# Designing a nanobody against a LytTR family protein

The target was a LytTR family DNA-binding domain-containing protein from unclassified Chitinophaga, possibly a single domain of it.

Target sequence: MNDILFVEAMENYAAIHVPDRKIITHLTLKMLQEHLPATSFVQPHKSYLVAIDKINSIEGNTLYVGAFQIPVSKYQKEETLQRILHNRFLKR

Starting nanobody, numbered sequentially along the chain: QVQLVESGGGLVQPGGRLRLSCAASGFGFRFLFMQWYRQSPGTERELVAAILVASGTADYGDSVKGRFTISRDNAKTTVYLEMNSLKPEDTATYYCSARYSGRDYWGRGTQVTVSS

Predicted complex (target, then binder):
């Protein structure tokens, strides 16, 4: 869905965040990633998938997505920032 | 209101260099990224270079890789474009742009002309 803000992995489920609500699923982030457009999402942390077009700002190791703050792990930071910036050069 | 003001354009010979500046004012915003576009009459606007403001991570269009460098000075809320090895094909109006919270802001542009 083009309404997805981000997906959060929990111990026994994933929460798909859309505006004004969340959708609970037993799918893993890996399984969801296989069904989501690869060019539209980035994984800044092992527990999060984030829609690139929904990122408001970046500060330090934090992505601001709507009212939410999403962590960026040090191991994934460089790739995450490159993916976000490179998306600007892709034709859609 | 946010304002972006470009400067540094001009007339230069092939092989020359110029440095463009884009100063942002009006708000204490933290832009997600700032970027340079260019456009010649009769052509589509081309994304030339972009920089993530918080980290300094940069990327470039294929036509300028290795010749142009984008950089930032966050203390002054200013972004630069260093243009080296300029070619007649680089002749265009160069526009500064910034993205904050889903909105794009644009400057009025500065002319760069590369000619003998």
């Amino acid at each position: 869905m083009n309404d997805i803000l981000f997906v959060e992995a929990m111990e026994n489920y994933a929460a798909i965040h859309v505006p004004d609500r969340k959708i609970i699923t037993h799918l893993t982030l890996k399984m969801l990633q296989e069904h989501l457009p690869a060019t539209s999402f980035v994984q800044p942390h092992k527990s999060y998938l984030v829609a690139i077009d929904k990122i408001n700002s970046i500060e330090g190791n934090t992505l601001y997505v709507g009212a939410f703050q999403i962590p960026v792990s040090k191991y994934q930071k460089e790739e995450t920032l490159q993916r976000i910036l490179h998306n600007r050069f892709l034709k859609r | 209101q946010v304002q972006l003001v470009e400067s540094g354009g001009g007339l230069v010979q092939p092989g020359g260099r110029l440095r463009l500046s884009c100063a942002a004012s009006g708000f204490g915003f933290r832009f997600l990224f700032m970027q340079w576009y260019r456009q010649s009459p009769g052509t589509e606007r081309e994304l030339v270079a972009a920089i993530l403001v918080a980290s300094g991570t940069a990327d470039y269009g294929d036509s300028v890789k290795g010749r142009f460098t984008i950089s930032r000075d966050n203390a002054k809320t200013t972004v630069y474009l260093e243009m080296n090895s300029l070619k007649p094909e680089d002749t265009a109006t160069y526009y500064c742009s910034a993205r904050y919270s889903g909105r794009d802001y644009w400057g009025r542009g500065t002319q760069v002309t590369v000619s003998s």

All structures and binding outcomes here were predicted by computer, and none was measured.

## L32->V + A54->M + R99->K

With L32->V + A54->M + R99->K applied, predicted binding weakened relative to the starting design. The binder's L32, in CDR1, had rested against target S57 and I58, and A54, in CDR2, had grazed I58. R99, in CDR3, had sat near the like charge of target R88, a pairing lysine would not relieve. The mutant could not be placed reliably, so its contacts offered no explanation.

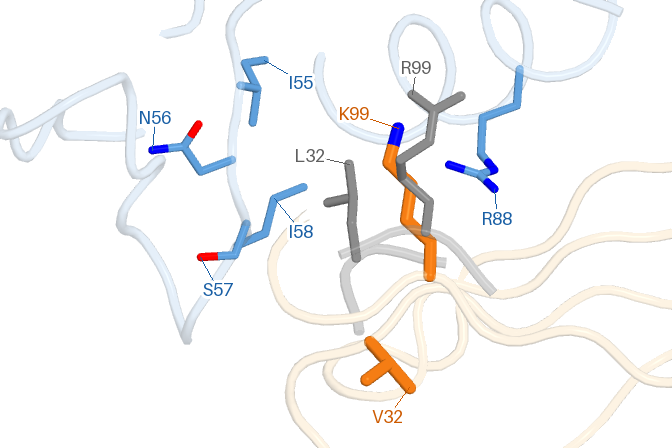
L32->V and R99->K near target S57, I58 and R88, with old side chains gray, new ones orange and target residues blue. Here and below, any dashes link polar atoms that lie close in one sampled model; some don't hold up in repeat predictions, and the text doesn't count them.

## R30->G + F33->A + R99->E

Following R30->G + F33->A + R99->E, the modelled complex was about as stable as before. In CDR1, G30 gave up a salt bridge with target E59, and position 33 traded contact with target R88 for F89. E99 turned a like-charge pairing with R88 into a salt bridge. The binder shifted, so gains and losses may have cancelled. The starting design remained the running best.

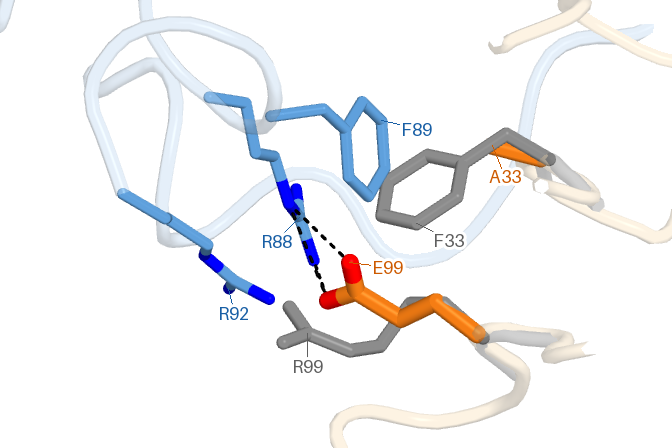
R99->E and F33->A with target R88, F89 and R92.

## L32->F + L52->A + A58->L

The L32->F + L52->A + A58->L mutant was predicted to bind far worse than the running best. The binder's L52, in CDR2, had lain against the helical target residues L81 and L85, while A58 had only brushed L85. Alanine offers less surface to such a hydrophobic patch, and the other mutations added bulk, but no dependable pose emerged to test either explanation.

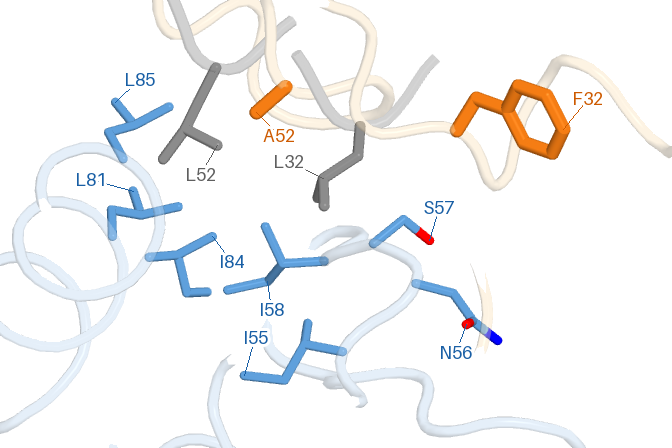
L32->F and L52->A near target S57, I58, L81 and L85.

## A50->G + L52->F + S55->T

When A50->G + L52->F + S55->T was applied to CDR2, predicted binding fell sharply. The binder's A50 had touched target L85 and F89, and S55 had skimmed L81. Glycine removed a methyl group from this nonpolar surface, while F52 substituted a rigid ring for leucine. The fit may have suffered, though the mutant's position was too uncertain to tell.

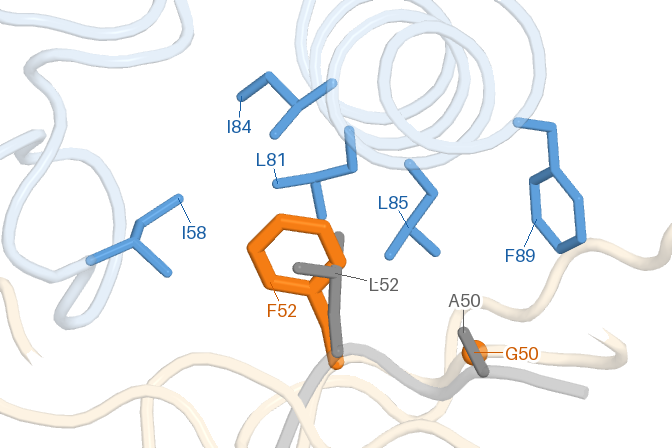
L52->F and A50->G near target L81, L85 and F89.

## I51->F + L52->Y + D59->Y

Following I51->F + L52->Y + D59->Y, the computed complex was much less stable. The binder's D59, in CDR2, had leaned on target L85 and F89 and hydrogen-bonded to H86, whereas I51 had hardly reached L85. Three aromatic rings may have crowded this region, but there was no trustworthy pose to inspect.

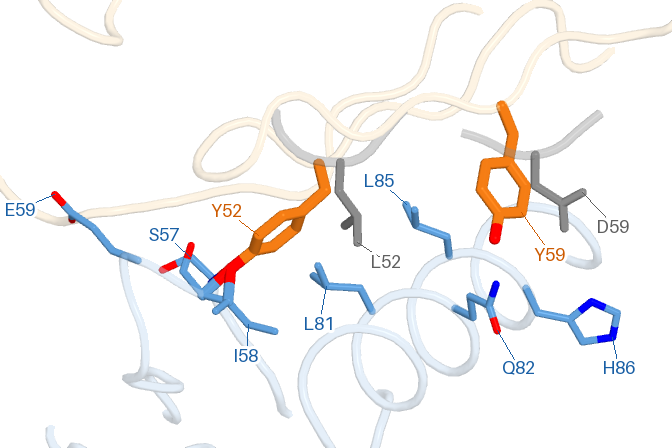
L52->Y and D59->Y near target L81, L85 and H86.

## D59->E

The D59->E mutant was predicted to bind about as well as the running best. The longer side chain kept its carboxylate, the hydrogen bond to target H86 and the contacts with L85 and F89, and it now also rested against H86. In CDR3, Y100 and S101 met target S57 and N56, respectively. These additions brought no clear benefit, and the mutation was not kept.

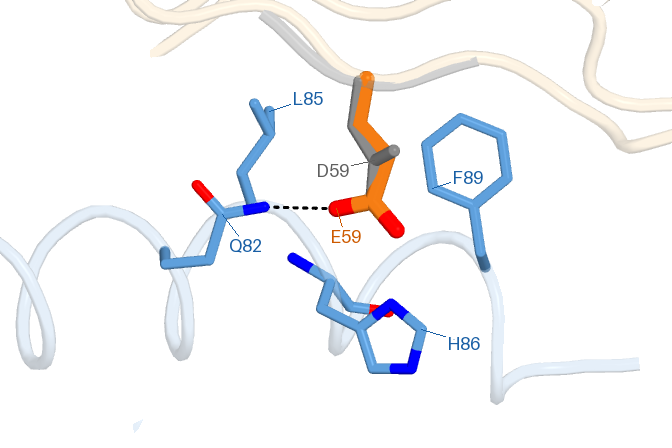
D59->E with target L85, H86 and F89.

## L32->W + D59->S + R99->H

With L32->W + D59->S + R99->H applied, the expected interaction weakened. The binder gained a large ring where leucine had met target S57 and I58, and lost the carboxylate that had bonded to H86. Histidine should have eased repulsion from target R88, but any benefit was hidden in a mutant that could not be docked with confidence.

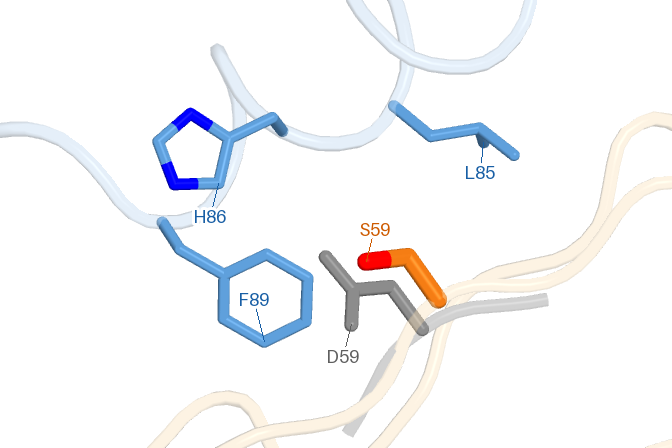
D59->S near target L85, H86 and F89.

## L32->I + S55->D + D104->G

Following L32->I + S55->D + D104->G, the predicted complex was far less stable. Isoleucine moved the branch point of the binder side chain facing target S57 and I58. D55 introduced a charge near hydrophobic target L81, and G104, in CDR3, removed one near R88. Each was a plausible cost, but the pose was unresolved.

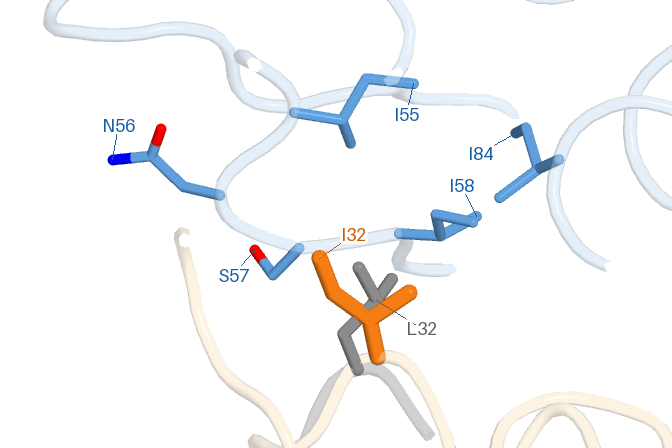
L32->I near target I55, S57 and I58.

## I51->E + L52->H + S55->L

The I51->E + L52->H + S55->L mutant was a much poorer predicted binder than the running best. Two hydrophobic binder residues near target L85 became charged or polar, which may have been a poor match, while L55 added nonpolar bulk near L81. No reliable arrangement of the complex was found, leaving the cause open.

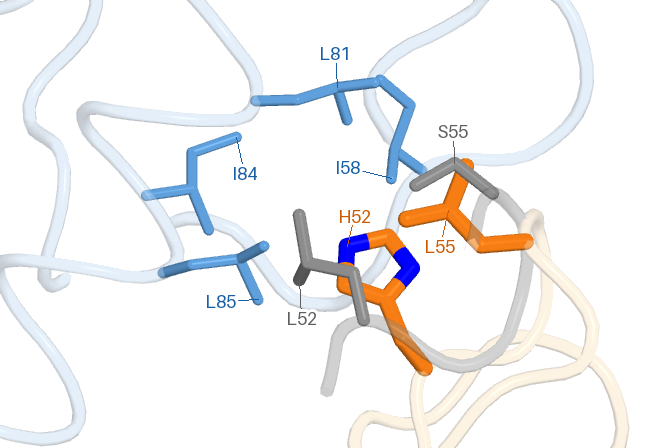
L52->H and S55->L near target L81, I84 and L85.

## D59->I

When D59->I was applied alone, predicted binding weakened. Isoleucine might seem suited to target L85 and F89, but its side chain cannot hydrogen-bond to H86. The mutant had no convincing pose. Since glutamate had been tolerated, the result suggested that this binder position needed a polar partner for the histidine.

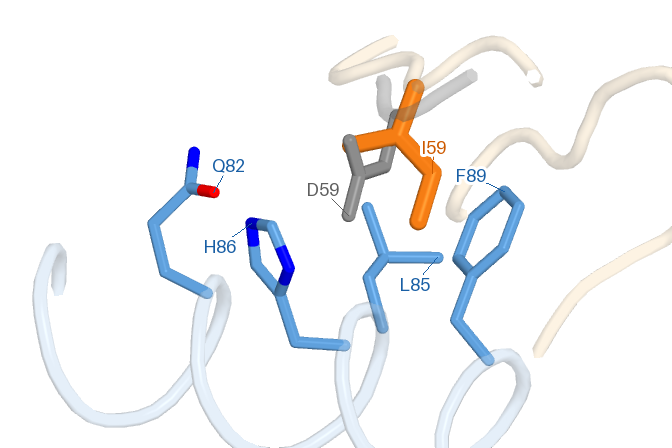
D59->I near target L85, H86 and F89.

## F33->S

Following F33->S, the modelled complex was far more stable. The binder's F33 had pressed against target R88, whereas serine only brushed R88 and L85. The framework residue Y37 now hydrogen-bonded to R88, and Y100 and S101 reached target S57 and N56. Removing the ring may have let the surrounding residues settle more favorably. This mutant became the running best.

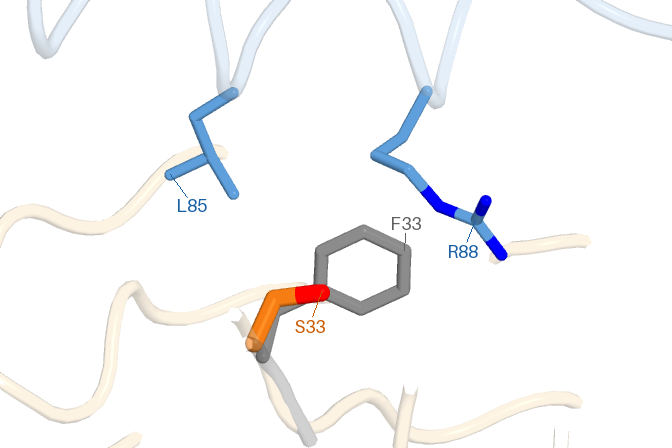
F33->S with target L85 and R88.

## A54->E + T57->L + D59->E

The A54->E + T57->L + D59->E mutant was predicted to bind better than the running best and replaced it. The binder's E54 met target E59 and hydrogen-bonded to the backbone of G60. L57 turned threonine's glancing contacts with target L81, Q82 and L85 into close ones, as suits a larger nonpolar side chain. The binder's E59 bonded to both the side chain and backbone of target H86, although A50 lost contact with L85.

D59->E alone had been neutral in the starting design. That hinted at a contribution from its companions, but neither was tested separately.

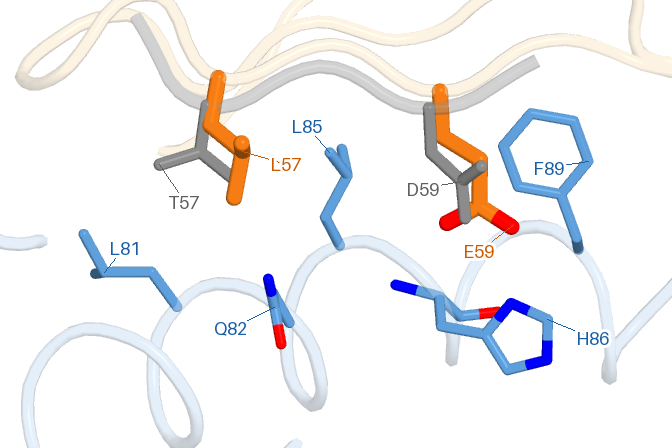
D59->E and T57->L with target L81, Q82, L85, H86 and F89.

## S33->G + E59->Q + S101->I

With S33->G + E59->Q + S101->I applied, computed binding dropped steeply. The binder's Q59 still touched target L85 and F89 but no longer bonded to H86. I101 lost serine's hydrogen bonds to target N56, including one between backbones. G33 made no lasting contact, and Y37 released target R88. Losing polar contacts across the interface probably explained the decline, though no one mutation could be blamed.

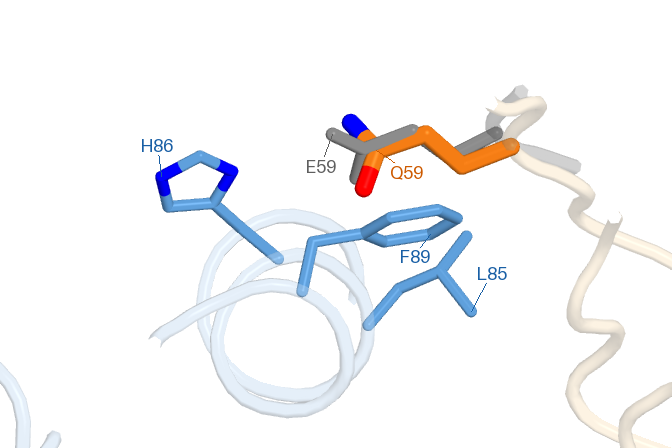
E59->Q with target L85, H86 and F89.

## R30->H + L52->A + E59->D

Following R30->H + L52->A + E59->D, the predicted complex was less stable. The binder's shorter D59 did not bond to target H86, although aspartate had done so in the starting design. A52 still touched target L81 and L85, but L57 lost L85 and L32 lost target S57. New contacts, including H30 against target E59 and a salt bridge from E54 to target K77, apparently did not compensate.

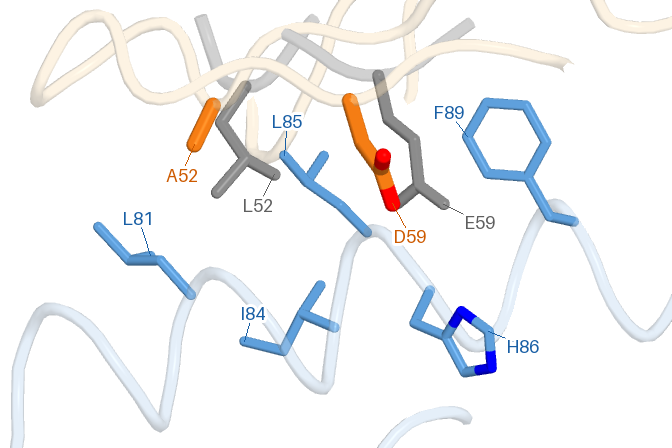
E59->D and L52->A with target L81, L85, H86 and F89.

## F31->P + S33->I + G102->V

The F31->P + S33->I + G102->V mutant was a better predicted binder and became the running best. In CDR3, G102 had only skimmed target D53 and I55, whereas valine supplied a side chain that nestled against K54 and N56. I33 restored close contact with target R88, and the binder's F29 gained target S57. Position 31 had no persistent contact before or after.

Y37 lost its hydrogen bond to target R88 and S101 loosened its hold on N56, so neither interaction appeared essential. Added packing may have outweighed them, but the mutations shared the credit.

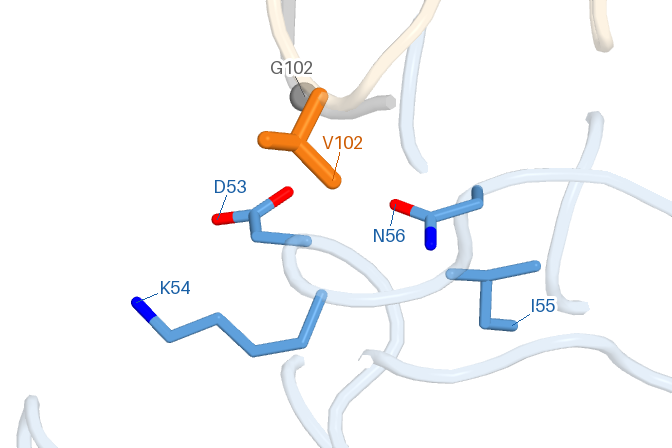
G102->V with target D53, K54, I55 and N56.

## V102->T

When V102->T was applied, predicted binding stayed about the same. Threonine, similar in shape to valine, kept the contacts with target K54 and N56, and the binder's I33 also reached L85. Shape therefore seemed to matter more than polarity between these two residues. The running best retained valine.

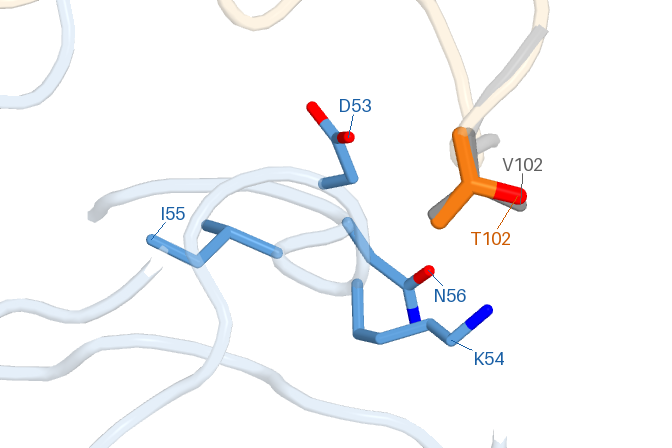
V102->T with target D53, K54, I55 and N56.

## I51->L + E54->W + E59->Y

Following I51->L + E54->W + E59->Y, the modelled complex was much less stable. The binder's L51 remained marginal to target L85. W54 lay against target I58, E59 and G60, which glutamate by now only grazed. Y59 kept contact with target L85, H86 and F89 but lost the hydrogen bond to H86. Extra packing did not rescue the mutant, consistent with that bond being important, though its role was not isolated.

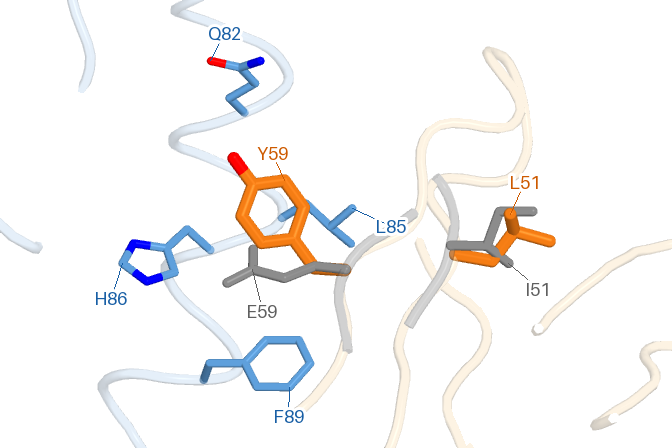
E59->Y and I51->L with target Q82, L85, H86 and F89.

## L32->Q + S101->R + D104->S

The L32->Q + S101->R + D104->S mutant was expected to bind far worse than the running best. Polar glutamine replaced the binder leucine that had covered target I55, S57 and I58. R101 added bulk and charge near target N56, and S104 removed the acid that had formed a salt bridge with R88. Any of these could have hurt, and no credible pose was available to distinguish them.

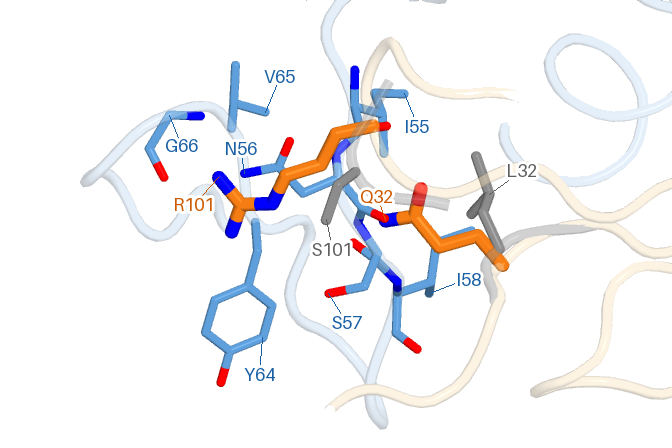
L32->Q and S101->R, laid onto the earlier design's pose, near target I55, N56, S57 and I58.

## The final design

The best design overall carried F31->P + F33->I + A54->E + T57->L + D59->E + G102->V. It was predicted to bind far better than the starting nanobody, with a confidently modelled interface.

Final sequence: QVQLVESGGGLVQPGGRLRLSCAASGFGFRPLIMQWYRQSPGTERELVAAILVESGLAEYGDSVKGRFTISRDNAKTTVYLEMNSLKPEDTATYYCSARYSVRDYWGRGTQVTVSS

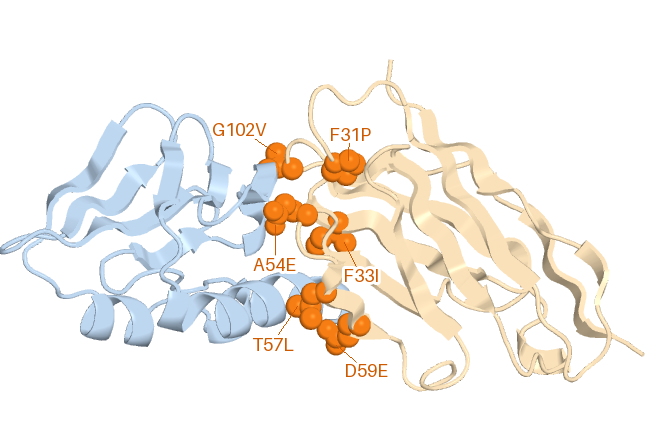
The whole final complex, with the target pale blue, the binder pale orange and side chains that differ from the start as orange spheres.

## What this target wants from a binder

The predictions favored nonpolar side chains over target L81, L85 and F89, supplied by the binder's framework L47 and its CDR2 residues A50, L52 and L57. Beside them, they favored an acid at binder position 59 that could hydrogen-bond to target H86.

Along target K54 to I58, the favored binder offered F29, L32 and a small branched residue, valine or threonine, at 102. Around target R88, it offered a hydrogen bond from Q35, a salt bridge from D104, and isoleucine at 33, where serine had also served well. The binder's R99 bonded to the backbone of target D53 despite lying near R88's like charge.

The predictions argued against phenylalanine at binder position 33 and against giving up the carboxylate at 59. They also suggested leaving L32 and L52 alone. Every mutant that changed either fared worse, although each carried other mutations too.